Engineer: A phenylalanine on a strand, beside a methionine-bearing helix, marks the site on this target, a DUF1330 domain-containing protein from Alphaproteobacteria. The binder is an antibody Fv.

Target sequence: MAAYVIIMREESIQDQEALAEYMRRAMESPFNPKMKILAFYGASETTEGKAPDGVVIMEFPTMEDAKEWYDSPHYREARKFRHKAAPNRDIFVEGFVMPTA

Starting VH and VL: VH: EVQLVESGGGLVKPGGSLRLSCAASGFTKDSFLMHWVRQAPGKGLEWVSSILPSIGNTYYADSVKGRFTISRDNSGNSLFLQMNSLRVEDTAVYYCARTGFLKINKKVYILLDNWGQGTLVTVSS VL: QSVLTQTPSASGTPGQRVTISCSGSRSNIGKNTVYWFQQFPGAAPQLLIYRNNERPSGVPARFSGSKSDTSASLAISGLRSEDEAHYYCAADKNAFLEYVFGGGTKVTVL

A model of the two together, with the target as the first chain:
Amino acid sequence: MAAYVIIMREESIQDQEALAEYMRRAMESPFNPKMKILAFYGASETTEGKAPDGVVIMEFPTMEDAKEWYDSPHYREARKFRHKAAPNRDIFVEGFVMPTA
Amino acid sequence: EVQLVESGGGLVKPGGSLRLSCAASGFTKDSFLMHWVRQAPGKGLEWVSSILPSIGNTYYADSVKGRFTISRDNSGNSLFLQMNSLRVEDTAVYYCARTGFLKINKKVYILLDNWGQGTLVTVSS
Amino acid sequence: QSVLTQTPSASGTPGQRVTISCSGSRSNIGKNTVYWFQQFPGAAPQLLIYRNNERPSGVPARFSGSKSDTSASLAISGLRSEDEAHYYCAADKNAFLEYVFGGGTKVTVL
Repeated sequence: MAAYVIIMREESIQDQEALAEYMRRAMESPFNPKMKILAFYGASETTEGKAPDGVVIMEFPTMEDAKEWYDSPHYREARKFRHKAAPNRDIFVEGFVMPTA
Repeated sequence: EVQLVESGGGLVKPGGSLRLSCAASGFTKDSFLMHWVRQAPGKGLEWVSSILPSIGNTYYADSVKGRFTISRDNSGNSLFLQMNSLRVEDTAVYYCARTGFLKINKKVYILLDNWGQGTLVTVSS
Repeated sequence: QSVLTQTPSASGTPGQRVTISCSGSRSNIGKNTVYWFQQFPGAAPQLLIYRNNERPSGVPARFSGSKSDTSASLAISGLRSEDEAHYYCAADKNAFLEYVFGGGTKVTVL
């Protein structure tokens, strides 16, 4: 079952230094062959509710793979800066396979 | 020392296409983003497009969305701008530029600090 | 036109202080990082100020930046003839992934 990680920045950036450090660490992260980035702060439109400042969507082969990446030593340190930069909501969502006829 | 050199500018008719190239030399390990920025004759600067080289994600100004495509060479330090459905208002000098990371006193800054010389694109009948 | 609005021109004599304004909104200037660029005729822009008020190595201390919630300023103290150029403000957008520029200010040294 595929797993999706959705990172929603809830408010505008309030710590530009922390954001810069996060971006540097993210660019230097070890390659993860299980991660597929589906969206990375692309243009978005919110039709209902409070608009997030930006959204990232990643796909992993399993929930375990997603959690292993999220809690990896490198990302565990990097995400501290992302959260310091702005309020974020990090969401893990289990996917499904549509039945075919 | 990072040096950026644009090429591929020229004269093209409205509705036509042109592909710009930017060669980067003197590679820097602290690069973050690559950009195209344009300047119409006698006018100010306008950001056109950015690419995040590590993952290939792209961003565009509204004035060029759907017409221009930024890309890069996977094996080299080359940046491209494919320009389709060109309009007279796309006439400009097109600069290649980069943002990099600067570390001072253990703090990281992001700055748009390297520009090429520009290449002229003229869209005219 | 430009998302950021600059005064079109400014002038002074050698030794004077010249101030260039850049007007925007809370969403572009207030919440983002402001940059300034210097452009000489026939040349590419060069970074003059980053992070609102920081100077890259080699930029003289007579250049200084500041910002408020909706505007930014560049000041040139002790104006010199070599400071005659166009000056552009810019702000990052979408967390450093995009940029917006001002229309530019021509500084003339009399």

Analyst: That is the target's Phe40, and the helix carries Met23 and Met27. All structures and binding effects here come from computation, not measurement. Numbering is sequential along each chain; antibody residues are marked VH or VL, and unmarked ones belong to the target.

Engineer: With the starting design as the template, what do VL Arg51Tyr and VL Leu97Val do?

Analyst: They are predicted to weaken binding. VL Arg51 lies against Glu17, a suitable neighbor for a positive charge, while the neutral tyrosine meets Gln16 instead. The shorter valine loses the leucine's hold on Tyr41. The template stays.

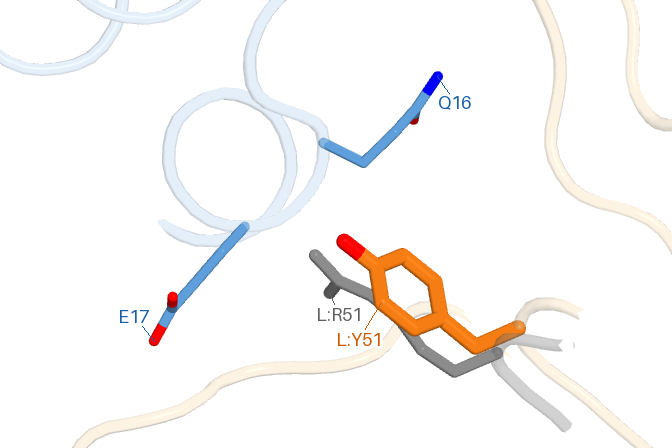
VL Arg51Tyr near Gln16 and Glu17, with the old side chain gray, the new one orange and target residues blue. These views use one predicted model apiece and draw its polar contacts as dashes; the discussion ignores those that don't recur across predictions.

Engineer: And VL Asp92Ser with VL Asn94Ile?

Analyst: Predicted affinity is lower. VL Asn94 hydrogen-bonds to the backbone of Tyr41; isoleucine touches that residue but has no polar group to offer. The serine gives up a faint contact with Gln16, and VL Lys31 loses its bonds to Ser12 and Gln16.

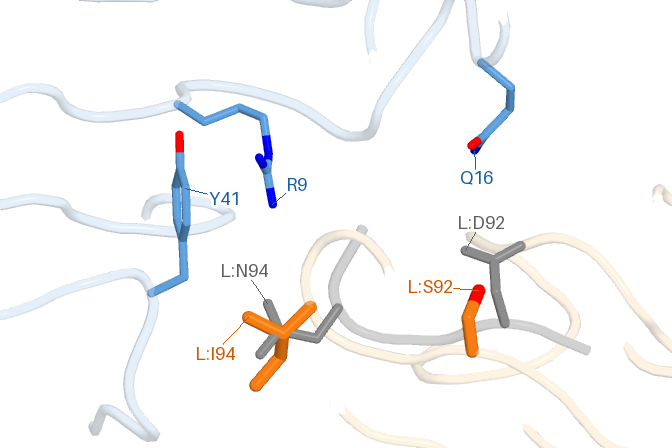
VL Asn94Ile and VL Asp92Ser with Arg9, Gln16 and Tyr41.

Engineer: What about VH Tyr59Trp, VL Asn32Ser and VL Phe96Arg?

Analyst: This mutant is predicted to impair binding severely, and no reliable placement on the target emerges. In the template, VH Tyr59 bonds to the Phe40 backbone, VL Phe96 rests against Gln16 and Leu19, and VL Asn32 grazes Gln16. Losing the tyrosine hydroxyl or putting a charge by Leu19 could be costly, but the new contacts are unknown.

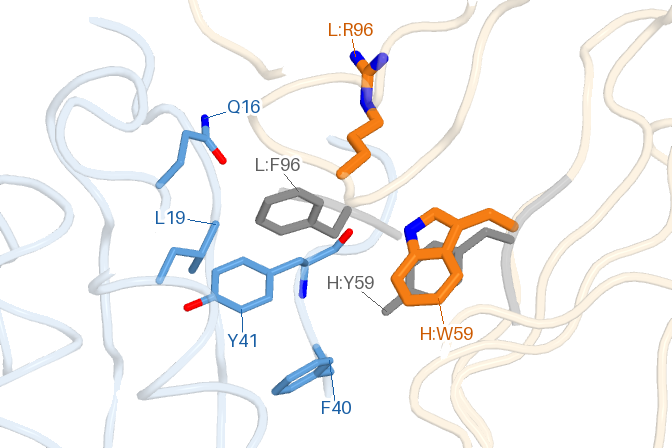
VL Phe96Arg and VH Tyr59Trp, laid onto the earlier design's pose, with Gln16, Leu19, Phe40 and Tyr41.

Engineer: How do VH Ile55Met, VH Phe101Glu and VL Lys31Ser fare?

Analyst: Predicted affinity is far lower, and the model cannot settle on a complex. In the template, VH Ile55 covers Ile37 and Phe40, VL Lys31 bonds to Ser12 and Gln16, and VH Phe101 spans Met23, Arg24 and Met27. A carboxylate seems ill suited to those methionines, though any of the changes may contribute.

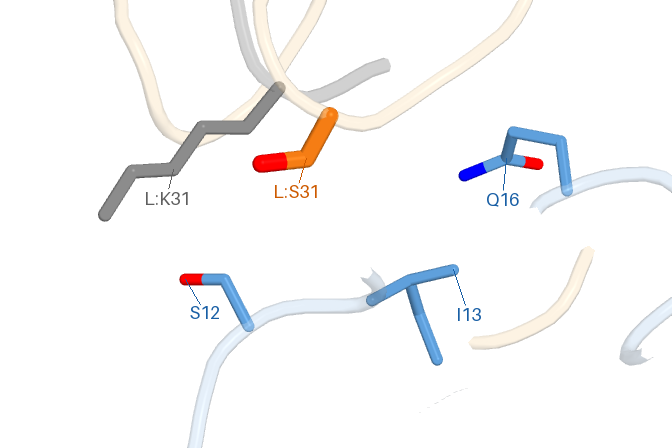
VL Lys31Ser beside Ser12, Ile13 and Gln16.

Engineer: What comes of VH Ser54Lys and VH Val108Thr?

Analyst: Together they are predicted to strengthen binding, and this mutant becomes the template. Where serine only brushes Met27, the longer lysine bonds to the backbone of Met27 and Ser29. Threonine keeps valine's branched shape against Ala20, Glu21 and Arg24, and adds hydrogen bonds to Glu21 and, through its backbone, Glu17. These gains seem to outweigh the bonds lost from VH Asn57 to Phe40 and VL Lys31 to Ser12.

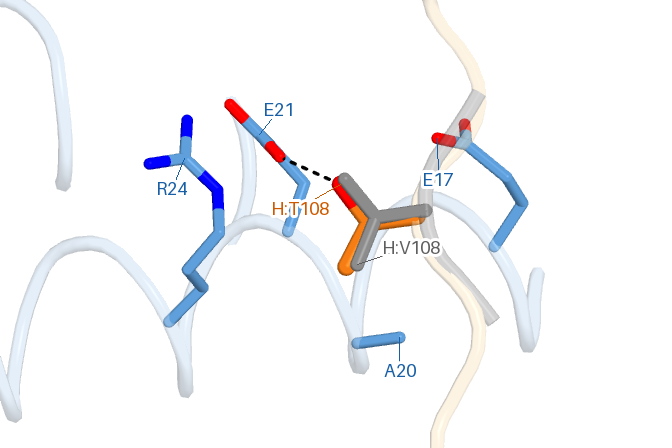
VH Val108Thr among Glu17, Ala20, Glu21 and Arg24.

Engineer: On that template, what of VH Tyr59Phe and VL Arg51Asn?

Analyst: The pair is predicted to impair binding. Phenylalanine still touches Phe40 but lacks the hydroxyl for the backbone bond, and asparagine falls short of Gln16 and Glu17, which the arginine reaches. VH Phe32 also comes away from Met23 and Met27.

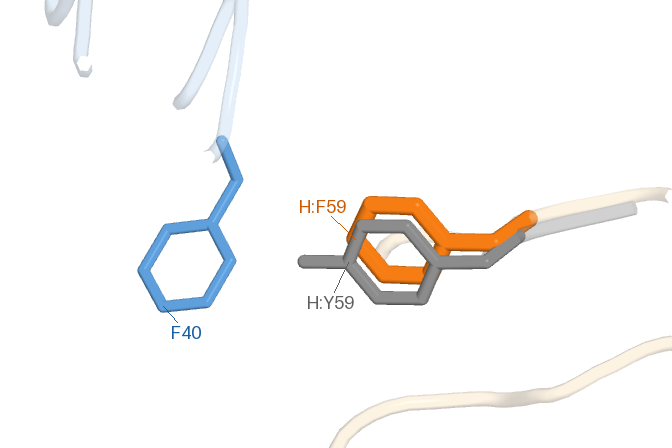
VH Tyr59Phe beside Phe40, with the old binder laid onto the new pose.

Engineer: And VL Lys31His with VL Asn94Asp?

Analyst: They are predicted to weaken binding sharply. Histidine keeps the backbone bond to Gln16 but leaves Ser12. Aspartate trades the Tyr41 backbone bond for a salt bridge with Arg9, which also places it near Asp53. Repulsion there may offset the new ion pair.

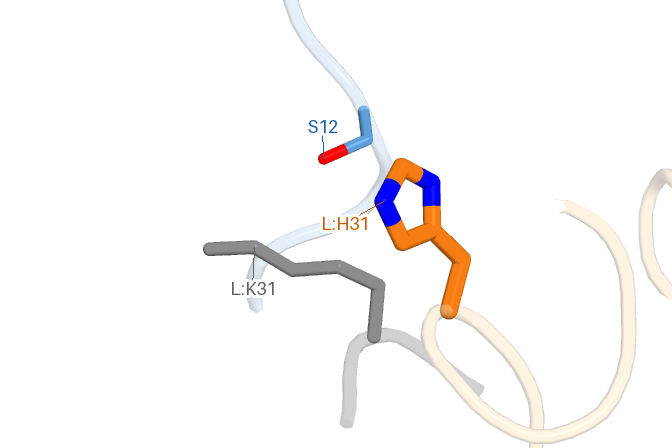
VL Lys31His near Ser12.

Engineer: What happens with VH Tyr59Ile, VL Arg51Ser and VL Asn94Tyr?

Analyst: Predicted affinity is much lower. The backbone bonds to Phe40 and Tyr41 both go: isoleucine makes no lasting contact, and the new tyrosine simply lies along Phe40, Tyr41 and Gly42. Serine loses Glu17 and hardly reaches Gln16. The antibody shifts on the target, suggesting that those bonds help position it.

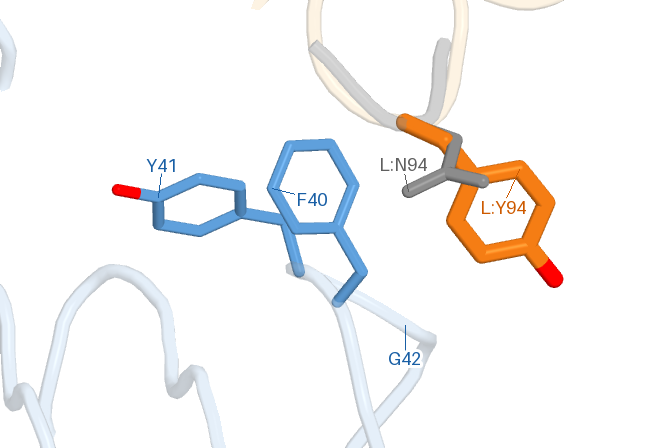
VL Asn94Tyr with Phe40, Tyr41 and Gly42, the old binder laid onto the new pose.

Engineer: How about VH Thr108Ser and VL Arg51Phe?

Analyst: A large drop in affinity is predicted. Serine still bonds to Glu21, but without threonine's methyl it loses Arg24, and the backbone bond to Glu17 goes too. Phenylalanine touches Gln16 and Glu17 as arginine does, though without a complementary charge. VH Phe32 again leaves the methionines.

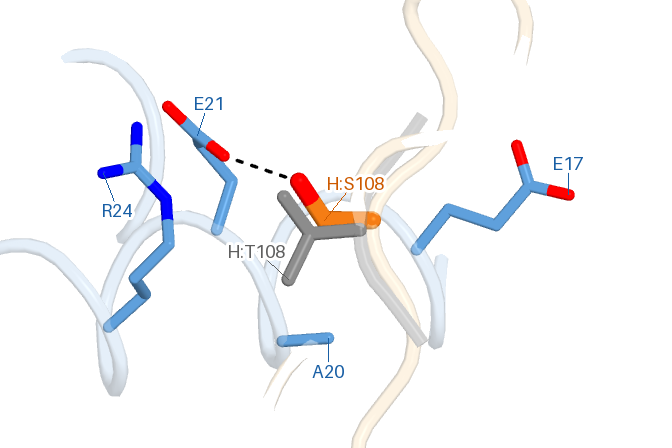
VH Thr108Ser with Glu17, Ala20, Glu21 and Arg24.

Engineer: And VH Ile55Thr together with VH Lys107Tyr?

Analyst: These are predicted to impair binding greatly. Each keeps its partner, Ile37 for the threonine and Glu17 for the tyrosine, while VH Phe32 loses the methionines. The chemistry may match less well, with a hydroxyl beside hydrophobic Ile37 and one less positive charge beside Glu17.

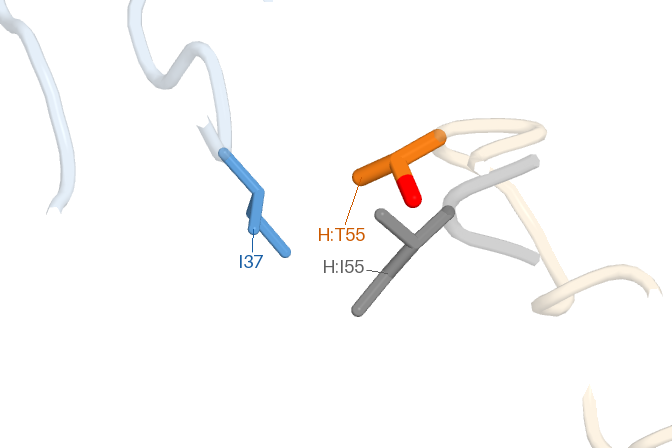
VH Ile55Thr beside Ile37, with the old binder laid onto the new pose.

Engineer: What do VH Tyr59Met and VH Lys103His give?

Analyst: A lower predicted affinity. Methionine neither replaces the Phe40 backbone bond nor finds a stable partner. VH Lys103 sits near the like-charged Arg24 but forms a salt bridge with Glu21, which histidine scarcely touches. Any relief from repulsion apparently fails to cover the losses.

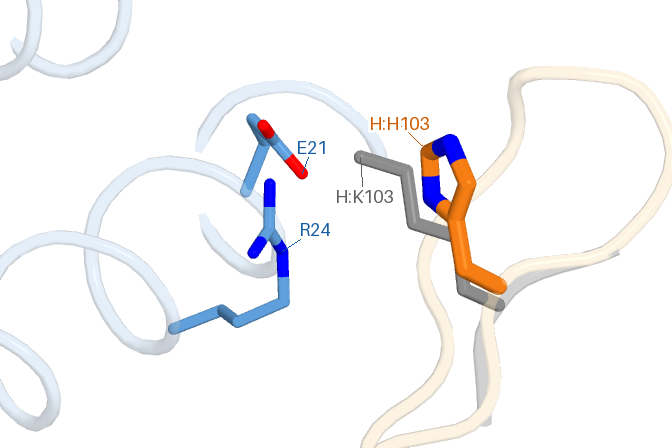
VH Lys103His near Glu21 and Arg24.

Engineer: What about VH Ile110Val with VL Arg51Ser?

Analyst: This mutant is predicted to weaken binding. Valine still meets Ala20, but the small serine gives up Gln16 and Glu17. VH Phe32 loses the methionines, and VH Lys54 its bond to Met27. The arginine's reach probably matters, though it is never changed alone.

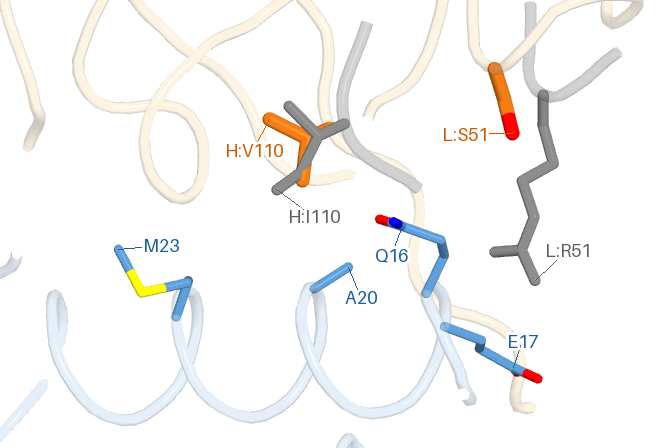
VH Ile110Val and VL Arg51Ser with Gln16, Glu17, Ala20 and Met23.

Engineer: How do VH Phe32Met and VH Phe101Asp turn out?

Analyst: Predicted affinity falls steeply. Both rings cover Met23 and Met27 in the template, whereas the new methionine makes no consistent contact and aspartate keeps only Arg24. Stripping that hydrophobic cover is the likely cost, even with a new salt bridge from VH Lys29 to Glu28.

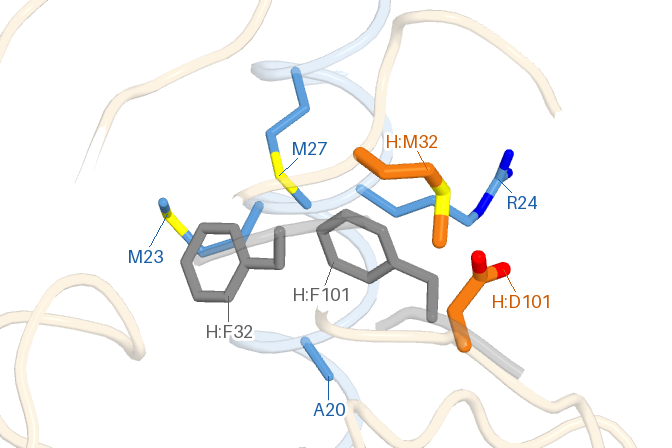
VH Phe101Asp and VH Phe32Met with Ala20, Met23, Arg24 and Met27.

Engineer: And VL Lys31Tyr plus VL Asn32Tyr?

Analyst: They are predicted to weaken binding considerably. VL Tyr31 keeps the lysine's contacts with Ser12 and Gln16, while VL Tyr32 only skims Arg9, Ile13 and Gln16, adding little over asparagine. VH Phe32 loses the methionines, but the local contacts do not explain so large a fall.

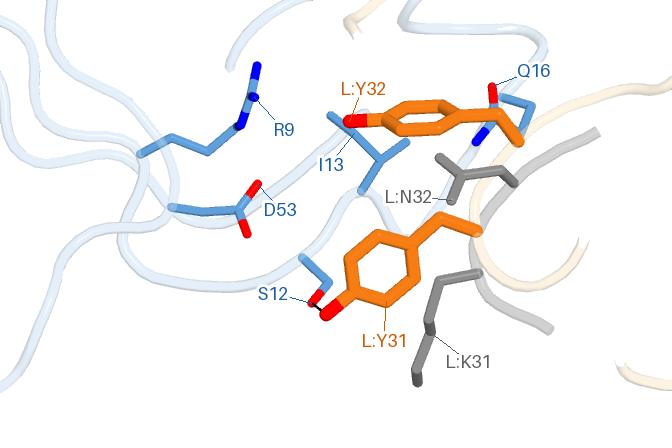
VL Lys31Tyr and VL Asn32Tyr with Arg9, Ser12, Ile13, Gln16 and Asp53.

Engineer: What of VH Ile55Val and VH Lys106Thr?

Analyst: Affinity is predicted to be lower, so the template stays. Valine still touches Ile37, and threonine, like lysine, is only marginally in contact with Glu17. The contacts show no clear cause; a smaller hydrophobic surface or the missing charge could be responsible.

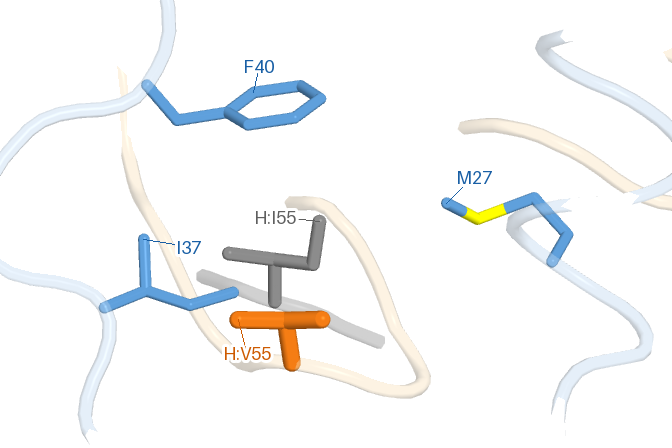
VH Ile55Val near Met27, Ile37 and Phe40.

Engineer: How about VH Phe32Leu and VL Glu54Lys?

Analyst: The pair is predicted to improve binding and gives the new template. Leucine covers Met23 and Met27 as phenylalanine does, so an aromatic ring seems unnecessary there. Neither residue at VL position 54 holds a contact, though the charge reversal might suit the acidic Glu17 and Glu21 from a distance. VH Asn57 regains its Phe40 bond, VH Lys54 settles against Met27 and VH Tyr109 meets Glu17.

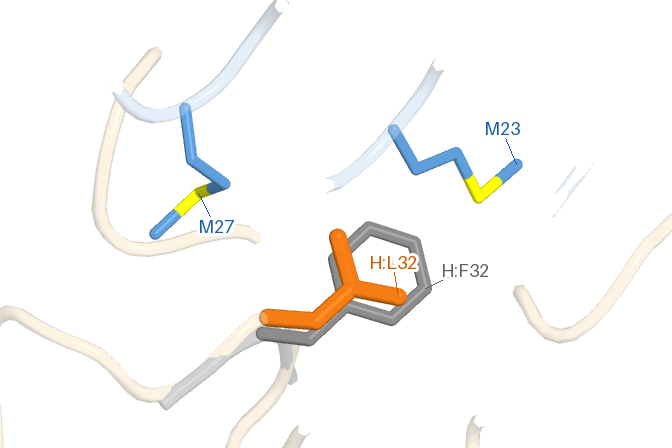
VH Phe32Leu against Met23 and Met27.

Engineer: What follows from VH Ile104Val, VL Ala95Pro and VL Phe96His?

Analyst: Predicted affinity is higher, and the template takes these changes. Proline nestles against Arg9 and Ile13, where alanine has only glancing contacts, and may also stiffen the loop. Histidine exchanges phenylalanine's Leu19 contact for Met23 and uses its polar ring to bond to Gln16, although VL Lys31 loses its own bond there. VH position 104 stays clear of the target.

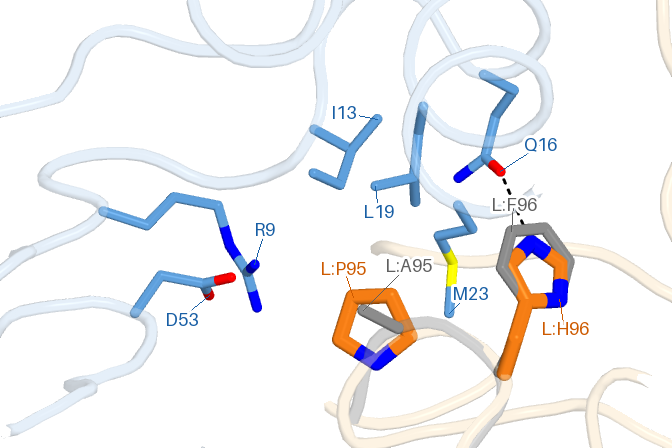
VL Ala95Pro and VL Phe96His with Arg9, Ile13, Gln16, Leu19, Met23 and Asp53.

Engineer: And VH Leu52Ile with VH Asn57Ala?

Analyst: These are predicted to strengthen binding and are kept. Isoleucine maintains leucine's contact with Phe40, and alanine swaps asparagine's backbone bond for nonpolar contact with the same residue. That bond comes and goes between templates, so it may be worth little. VL Arg51 also trades a salt bridge with Glu17 for a bond to the Gln16 backbone.

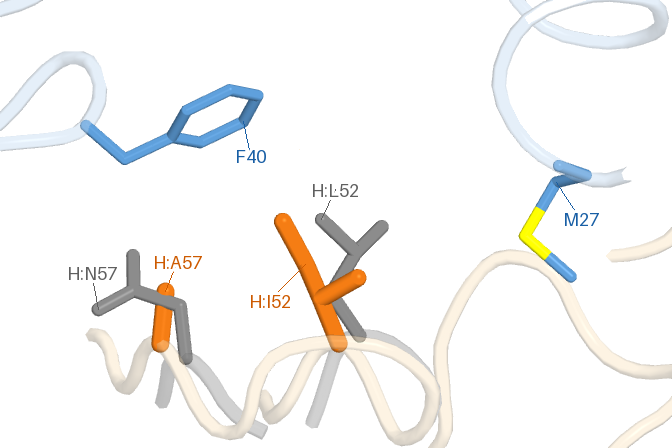
VH Leu52Ile and VH Asn57Ala with Met27 and Phe40.

Engineer: Which design is best overall?

Analyst: That last mutant, with a confidently modelled interface and a predicted affinity far above the start. It carries VH Phe32Leu, Leu52Ile, Ser54Lys, Asn57Ala, Ile104Val and Val108Thr, and VL Glu54Lys, Ala95Pro and Phe96His.

Final VH and VL: VH: EVQLVESGGGLVKPGGSLRLSCAASGFTKDSLLMHWVRQAPGKGLEWVSSIIPKIGATYYADSVKGRFTISRDNSGNSLFLQMNSLRVEDTAVYYCARTGFLKVNKKTYILLDNWGQGTLVTVSS VL: QSVLTQTPSASGTPGQRVTISCSGSRSNIGKNTVYWFQQFPGAAPQLLIYRNNKRPSGVPARFSGSKSDTSASLAISGLRSEDEAHYYCAADKNPHLEYVFGGGTKVTVL

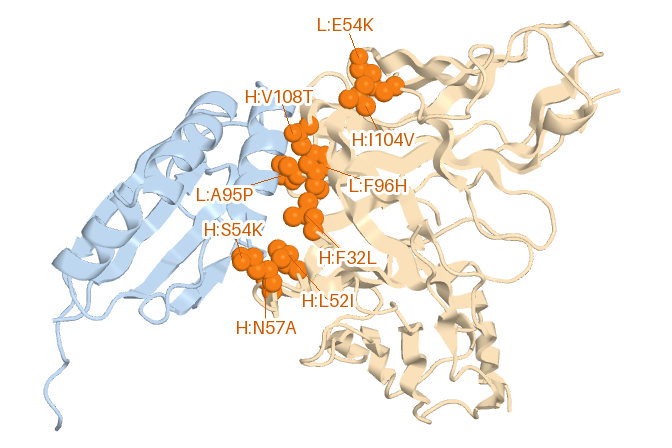
The whole final complex, target pale blue and binder pale orange, with side chains that differ from the start as orange spheres.

Engineer: So what does this target want from a binder?

Analyst: The changes all come in groups, so individual roles are inferred. The predictions favor hydrophobic cover for Met23 and Met27, from VH Leu32 and Phe101, and for Ile37 and Phe40, from VH Ile52, Ile55 and Ala57. They favor side chains that bond to the target's backbone: VH Tyr59 at Phe40, VL Asn94 at Tyr41, and VH Lys54 at Met27 and Ser29.

Along the helix they favor a small branched hydroxyl, VH Thr108, at Glu21, a polar ring, VL His96, at Gln16, and long positive side chains, VL Arg51 and VH Lys107, near Glu17. VL Pro95 suits Arg9 and Ile13, and VL Lys31 pairs with Asp53. They disfavor acids facing the methionines or Asp53, smaller or polar residues at VH position 55, and giving up the backbone bonds of VH Tyr59 and VL Asn94.